User: The target is a DJ-1/PfpI domain-containing protein from Streptococcus, and the binder is a nanobody, numbered sequentially along its chain.

Target: MKKVLCIIYPNFSLYEITTLTSTLALSFDITIDYVASENSIVVSEDGLSCQPTKTLNQIRIEDYSCVILPGMVNIGPALQDEKLISFLRSLNEQDILIAAISSSGKFQSKSCPAR

Starting design: QVQLQESGGGLVQAGGSLRVSCAASGRITSSWTMAWFRQAPGKEREFLAAMWGDGRTDYGDSVRGRFTISRDYAKNSVDLQLDGLRPEDTAVYYCAALLLEVSGGRLKFEYYWGQGTQVTVSS

The two are predicted to dock like this:
């Protein structure tokens, strides 16, 4: 039984993924690993402190059937994260399903209605 | 394949302005995010600005309000206007281009860097 890998990074869009992750976990009884570059708290764009369940060094991609890529409001930290960039580049050569939550499946900024 | 070439660097006095440009040799569409970084001697590379494919922008805290990123699709280029320059802005300025696109559940990922242009701010 394969798991789902959900990448988390500074200022990721937690709310965009919760319907998908709750459906996978509760309706399909699928284990989700929340994976970050480092074993440290990742703060979502709306301020929730998230402890990753694993780091990029601790996973084997063949254990997963899908990778979830959340959106974000600012891209700077992600662009400087060499471990994250290397991981994303490696997915280019993998036949694994990618679920992106942004509107076009890109690292897209999203509108902030309150601003 | 995309190649990036920065230009427009040079020597400028403190308080001055400079415009650095990044020309791309390949199709840069609205799917691409363009960014600027800098690296001073002995320091880690620092994020300055990015422009998403839809035109929205993101700026590093140290340069917010002083630097402005702009993009010209006709010239296939991205520029960074550097205003209010200070000696601590002295660095090599790098352009970067990111394609991260998911279509049909498949990832397309490309990430390229330019070679840099030197900006030197004298007191």
């Amino acid at each position: 039984m394969k798991k789902v890998l959900c990448i988390i990074y500074p200022n990721f869009s937690l709310y965009e993924i919760t319907t998908l992750t709750s459906t996978l976990a509760l309706s399909f009884d699928i284990t989700i690993d929340y994976v970050a570059s480092e074993n440290s708290i990742v703060v979502s764009e709306d301020g929730l402190s998230c402890q990753p369940t694993k780091t990029l060094n601790q996973i084997r991609i063949e254990d997963y059937s899908c990778v979830i890529l959340p959106g974000m409001v600012n891209i700077g930290p992600a662009l400087q994260d060499e471990k994250l960039i290397s991981f994303l580049r490696s997915l280019n050569e993998q036949d694994i399903l990618i679920a992106a939550i942004s509107s076009s499946g890109k690292f897209q900024s999203k509108s902030c209605p309150a601003r | 394949q995309v190649q990036l070439q920065e230009s427009g660097g040079g020597l400028v006095q403190a308080g001055g302005s400079l415009r650095v440009s990044c020309a791309a040799s390949g199709r840069i569409t609205s799917s691409w995010t363009m960014a600027w970084f800098r690296q001073a001697p002995g320091k880690e590379r620092e994020f300055l600005a990015a422009m998403w494919g839809d035109g929205r922008t993101d700026y590093g805290d140290s340069v917010r309000g002083r630097f402005t990123i702009s993009r010209d699709y006709a010239k296939n280029s991205v520029d960074l206007q550097l205003d209010g320059l200070r000696p601590e802005d002295t660095a090599v300025y790098y352009c970067a281009a990111l394609l991260l696109e998911v279509s049909g559940g498949r990832l397309k990922f490309e990430y390229y860097w330019g070679q840099g242009t030197q900006v030197t701010v004298s007191s």

How does this design sit on the target?

Model: All structures and binding outcomes here are computed predictions, not measurements. CDR3 makes most of the interface: its Leu98, Leu100, Val102, Leu107, Phe109 and Tyr111 cover a hydrophobic target surface that includes Leu69, Leu79, Ile85, Leu88, Ile98 and Phe107. Framework residues Phe37 and Phe47 rest against the target helix around Gln80, while CDR2 reaches target Asn74, Ile75 and Ser109.

User: What happens with S31N, D54N and G105S together?

Model: Predicted binding is reduced, so the starting design remains the parent. Binder Ser105 keeps the backbone hydrogen bond to target Ile98 and adds packing on Leu97. However, Asn31 loses contact with target Lys106, Asn54 has no steady partner, and binder Trp52 slips off target Phe107 and Gln108. These losses may outweigh the gains.

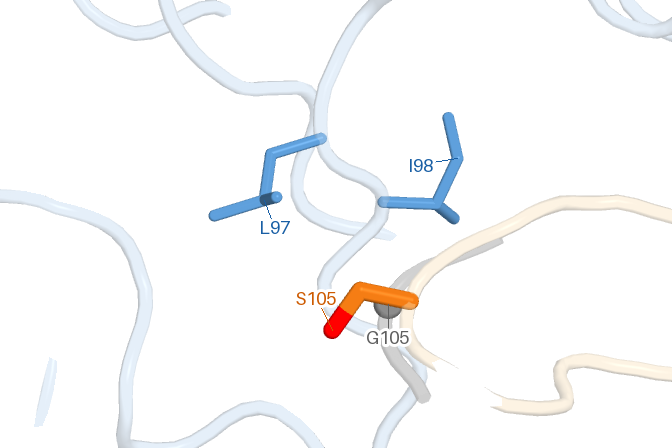
G105S is shown near target Leu97 and Ile98, with the old side chain gray, the new one orange and target residues blue. Dashes in these pictures mark polar contacts in a single prediction; a bond that most other predictions lack is treated as absent in the text.

User: What about F109D?

Model: It is predicted to be strongly deleterious. Binder Phe109 lies against Ile85, Leu88 and Arg89 of a target helix, and with aspartate the nanobody cannot be confidently placed. Burying a charge against that largely nonpolar surface is probably costly.

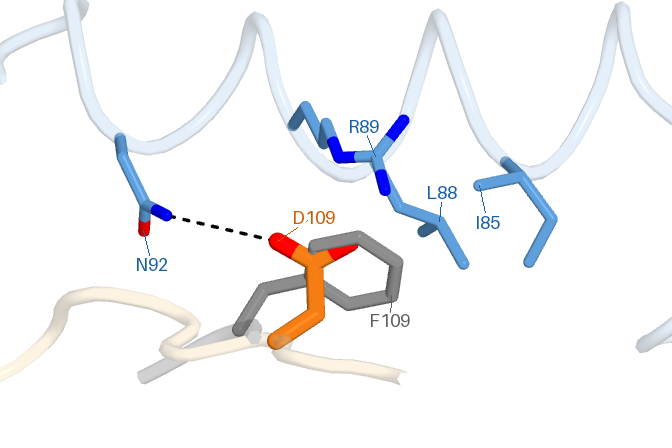
F109D is shown with target Ile85, Leu88, Arg89 and Asn92.

User: How does a candidate with S31R, W52Y and L107I fare?

Model: Predicted binding is improved, and it becomes the parent. In CDR2, Tyr52 trades tryptophan's broad packing for a focused contact with target Ile75, including a hydrogen bond to its backbone that binder Asp58 previously supplied. Arg31 loses contact with target Lys106, and Ile107 keeps target Leu91 and Ile98 but leaves Leu88. Tyrosine may suit a spot offering both a nonpolar side chain and polar backbone, though no single mutation can take the credit.

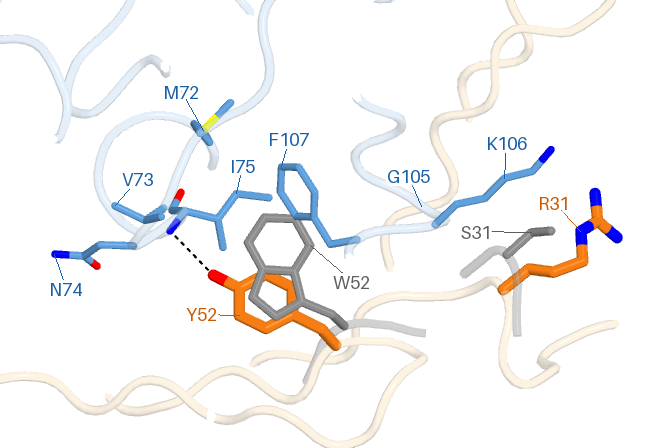
W52Y and S31R are shown with target residues including Met72, Ile75, Lys106 and Phe107.

User: And Y52R, L98F and F109V on that parent?

Model: The combination is expected to hurt. Arg52 hydrogen bonds to the backbone of target Met72 and Val73 instead of Ile75. Phe98 extends its packing from target Leu79 to Ile75 and Ile85, while the smaller Val109 no longer reaches Ile85. The extra bulk at 98 apparently cannot compensate for the other changes.

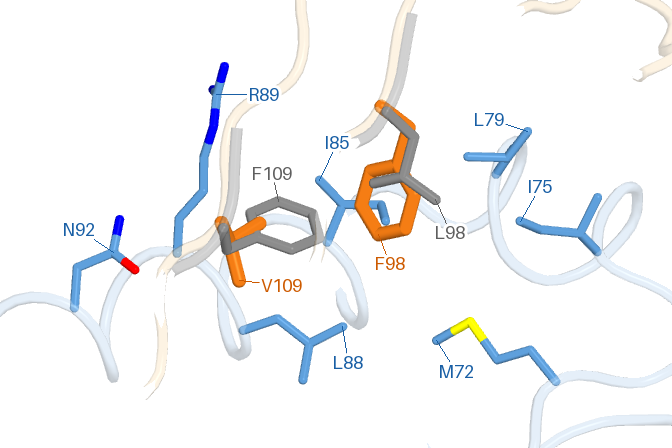
F109V and L98F appear with target Ile75, Leu79, Ile85, Leu88 and Arg89.

User: What does Y52G do alone?

Model: It is predicted to diminish binding. Gly52 only grazes target Asn74, the packing and hydrogen bond at Ile75 disappear, and the nanobody shifts. This suggests that the tyrosine helps hold CDR2 in position.

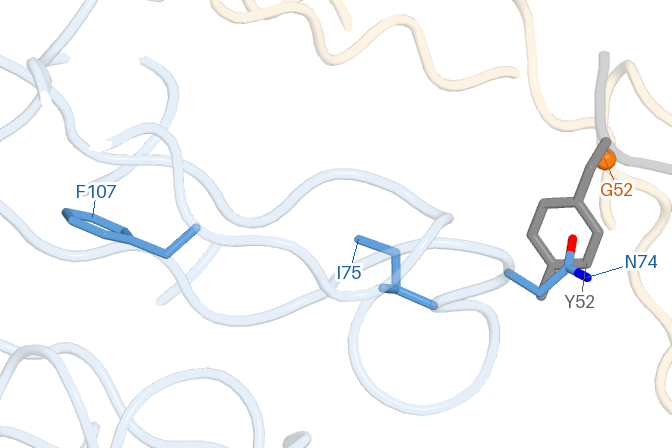
Y52G is shown beside target Asn74, Ile75 and Phe107.

User: How about R56L, G105L and R106N?

Model: Predicted binding is sharply reduced. Leu56 loses contact with target Ser109, Leu105 touches target Leu97 but lacks the backbone hydrogen bond to Ile98, and Asn106 gives up arginine's salt bridge with target Asp95. The nanobody also moves, perhaps because those polar links help align CDR3.

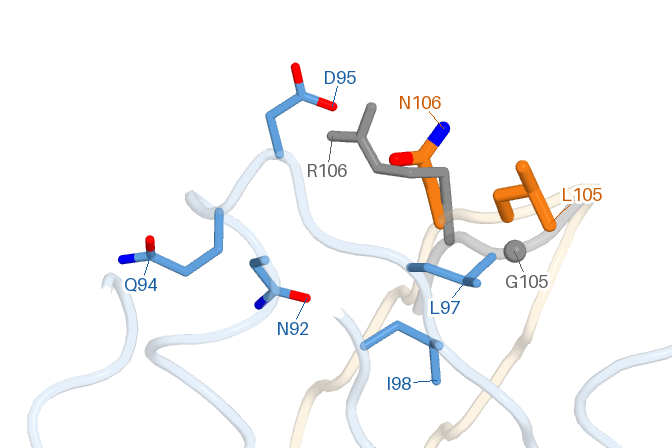
G105L and R106N are shown with target Asp95, Leu97 and Ile98.

User: What about R56D by itself?

Model: This mutation is predicted to be beneficial and is carried into the new parent. Binder Arg56 rests on target Ser109, whereas Asp56 has no steady partner, so the contacts do not explain the gain. One possibility is that negative charge is better suited to this lysine-bearing target loop.

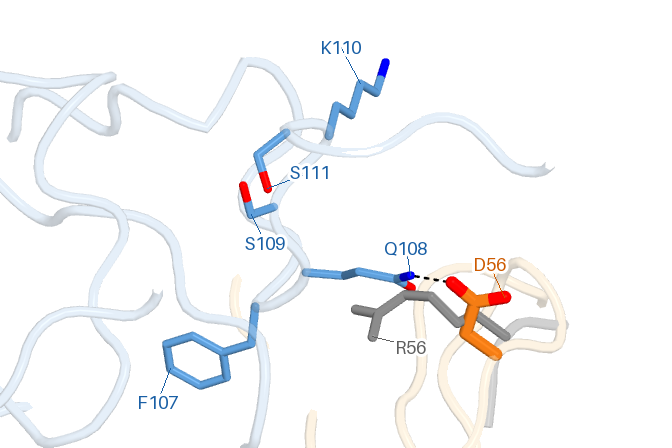
R56D is shown with the target stretch from Phe107 to Ser111.

User: What follows from T33W, Y52S and V102L?

Model: Together they are expected to hurt considerably. Trp33 in CDR1 gains contact with target Ile75, but Ser52 loses tyrosine's hold there and the binder changes position. Leu102 touches target Ile98 and Ala100, as valine does. The result is consistent with Y52G, although the two larger side chains may contribute.

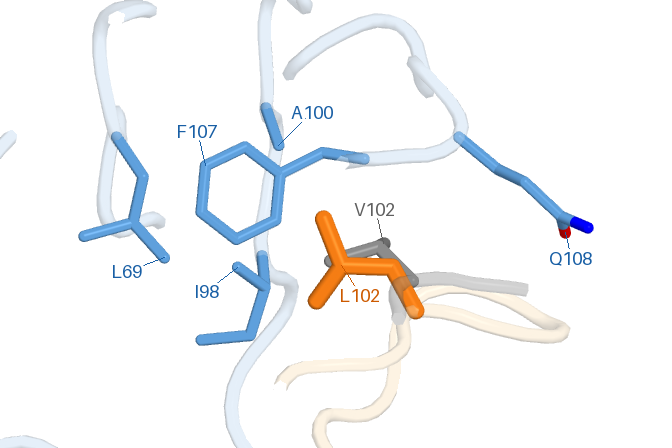
V102L appears among target Leu69, Ile98, Ala100 and Phe107.

User: And a candidate carrying D58N, I107Y and F109L?

Model: Its predicted binding is reduced. Asn58 turns packing on target Asn74 into a hydrogen bond, and Tyr107 adds contacts with target Leu88 and Asn92. Meanwhile, Leu109 loses target Ile85, and the links from binder Gly105 to target Ile98 and binder Arg106 to target Asp95 disappear. The new contacts seem to come at the expense of CDR3's existing fit.

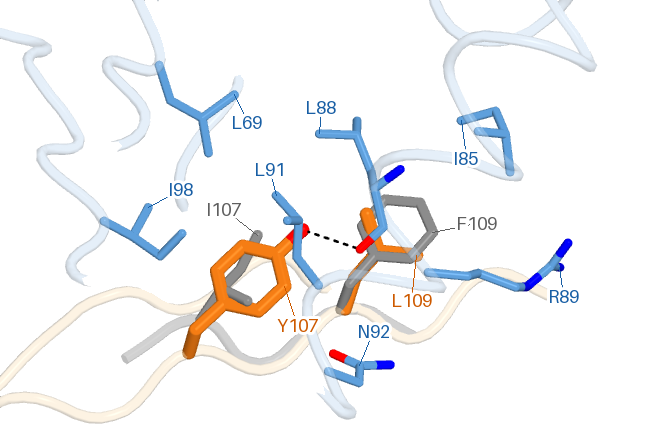
I107Y and F109L are shown with target Ile85, Leu88, Leu91, Asn92 and Ile98.

User: What does L98N do?

Model: It is predicted to diminish binding greatly. Binder Leu98 touches target Leu79 and Phe107, while asparagine keeps only Leu79. The backbone hydrogen bond from framework Arg45 to target Gln80 also goes. Asparagine is close to leucine in size, so its polarity is the likely problem in this hydrophobic setting.

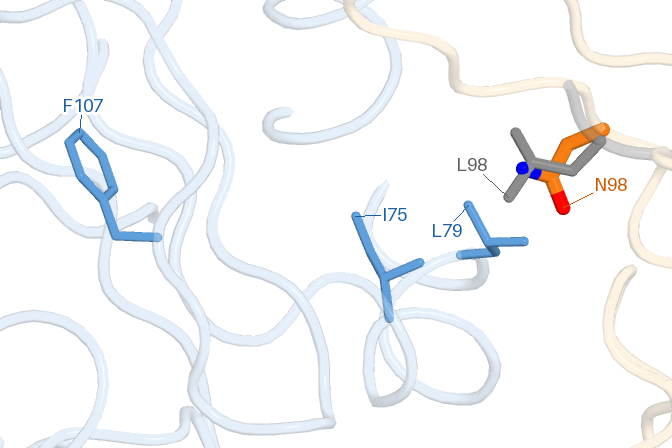
L98N is shown with target Ile75, Leu79 and Phe107.

User: How do D56N, E101S and F109L fare together?

Model: They are predicted to be strongly deleterious. No reliable placement emerges, so there are no new contacts to interpret. Of these binder positions, only Phe109 steadily touches the target in the parent, but removing two negative charges could also matter.

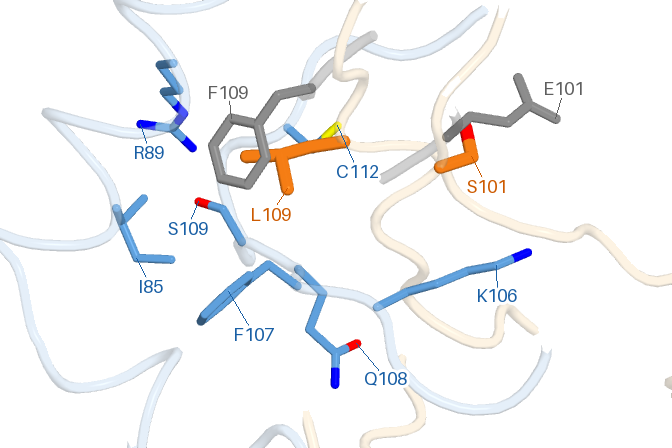
F109L and E101S appear with target residues including Ile85, Arg89, Lys106 and Phe107.

User: What about D54E?

Model: Predicted binding is essentially unchanged, and the parent stays. Binder Asp54 only brushes target Lys106, while the longer glutamate forms a salt bridge with target Lys110. The attraction may be offset by the cost of shedding water and restraining flexible side chains.

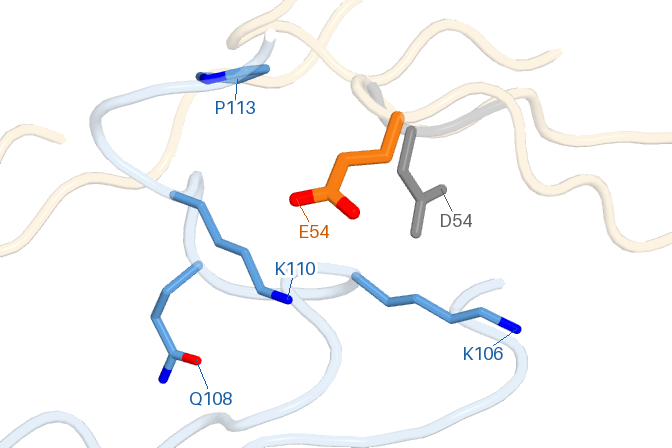
D54E is shown with target Lys106, Gln108, Lys110 and Pro113.

User: And D56E?

Model: That is predicted to be neutral, so Asp56 is kept. Glu56 forms a salt bridge with target Lys106, where aspartate has no steady contact. The charge at this position may matter more than a specific pairing.

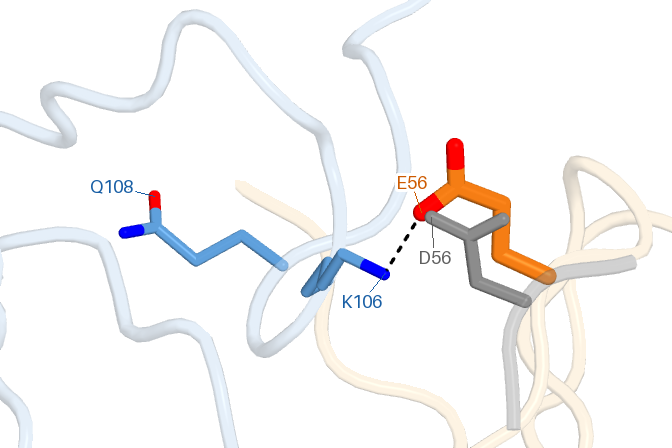
D56E is shown near target Lys106 and Gln108.

User: What does F109L do on its own?

Model: It is expected to hurt. Leu109 keeps target Leu88 but loses Ile85, Arg89 and the backbone hydrogen bond to Asn92. Binder Tyr111 also loses its backbone hydrogen bond to target Arg89. Hydrophobicity alone seems insufficient without the reach of the phenyl ring.

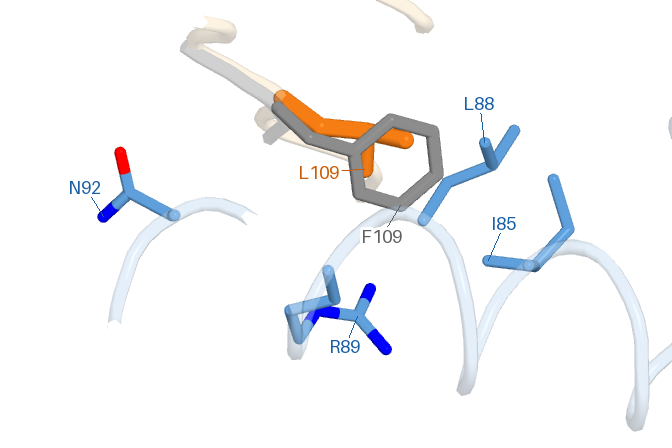
F109L is shown against target Ile85, Leu88, Arg89 and Asn92.

User: How about W32Y, Y52W and F109V?

Model: Predicted binding is greatly reduced. Binder position 32 has no steady target contact with either residue. Trp52 touches target Asn74, Ile75 and Lys106 but lacks tyrosine's hydrogen bond, while Val109 loses target Ile85 and the bond to Asn92. The losses at both positions plausibly contribute.

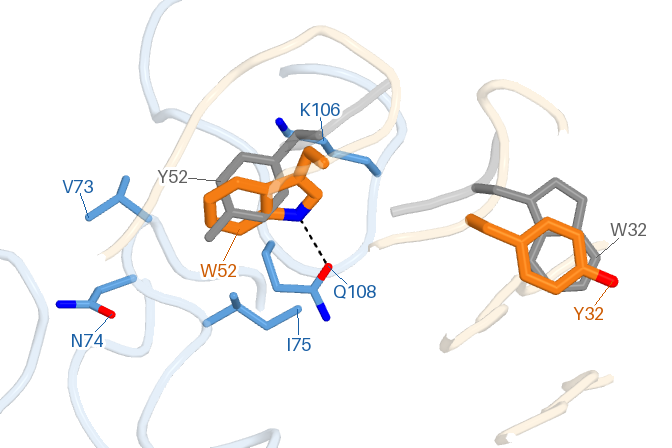
Y52W and W32Y appear with target Val73, Asn74, Ile75 and Lys106.

User: And F109W?

Model: This candidate is predicted to be strongly deleterious. Trp109 keeps phenylalanine's contacts and adds target Phe107, but binder Tyr111 loses its hydrogen bonds to target Leu79 and Arg89. The larger ring probably fits only by disturbing its neighbor.

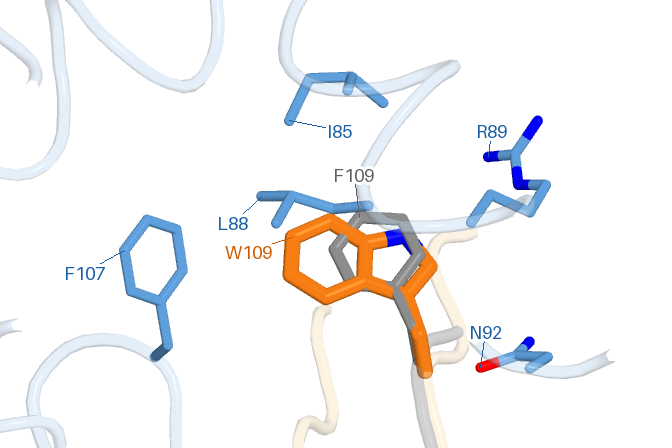
F109W is shown with target Ile85, Leu88, Arg89, Asn92 and Phe107.

User: Which design is best overall?

Model: The one carrying S31R, W52Y, R56D and L107I. Its predicted binding is improved over the start, and its interface is modelled with confidence.

Final design: QVQLQESGGGLVQAGGSLRVSCAASGRITSRWTMAWFRQAPGKEREFLAAMYGDGDTDYGDSVRGRFTISRDYAKNSVDLQLDGLRPEDTAVYYCAALLLEVSGGRIKFEYYWGQGTQVTVSS

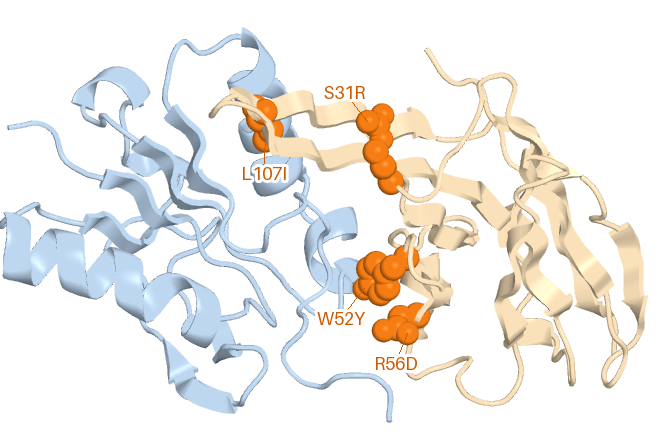
The final complex is shown with the target pale blue, the binder pale orange and the side chains changed by S31R, W52Y, R56D and L107I as orange spheres.

User: What does this target want from a binder?

Model: The predictions favor a closely fitted hydrophobic CDR3. Binder Phe109 against the target's Ile85 to Arg89 stretch is the clearest preference, since aspartate, leucine and tryptophan each fare worse. Binder Leu98 suits target Leu79 and Phe107, with Leu100, Val102, Ile107, Tyr111 and framework Phe37 and Phe47 completing the binder's packing. The favored design also keeps polar links from Gly105 to target Ile98, Arg106 to target Asp95, and Tyr111 to target Leu79 and Arg89.

In CDR2, the predictions favor tyrosine at 52, which both packs against and hydrogen bonds to target Ile75, and an acidic residue at 56. They argue against shrinking 52, putting polar side chains at 98 or 109, or adding bulk that disrupts neighboring hydrogen bonds. Extra salt bridges from 54 or 56 to the target's lysines bring no clear predicted gain.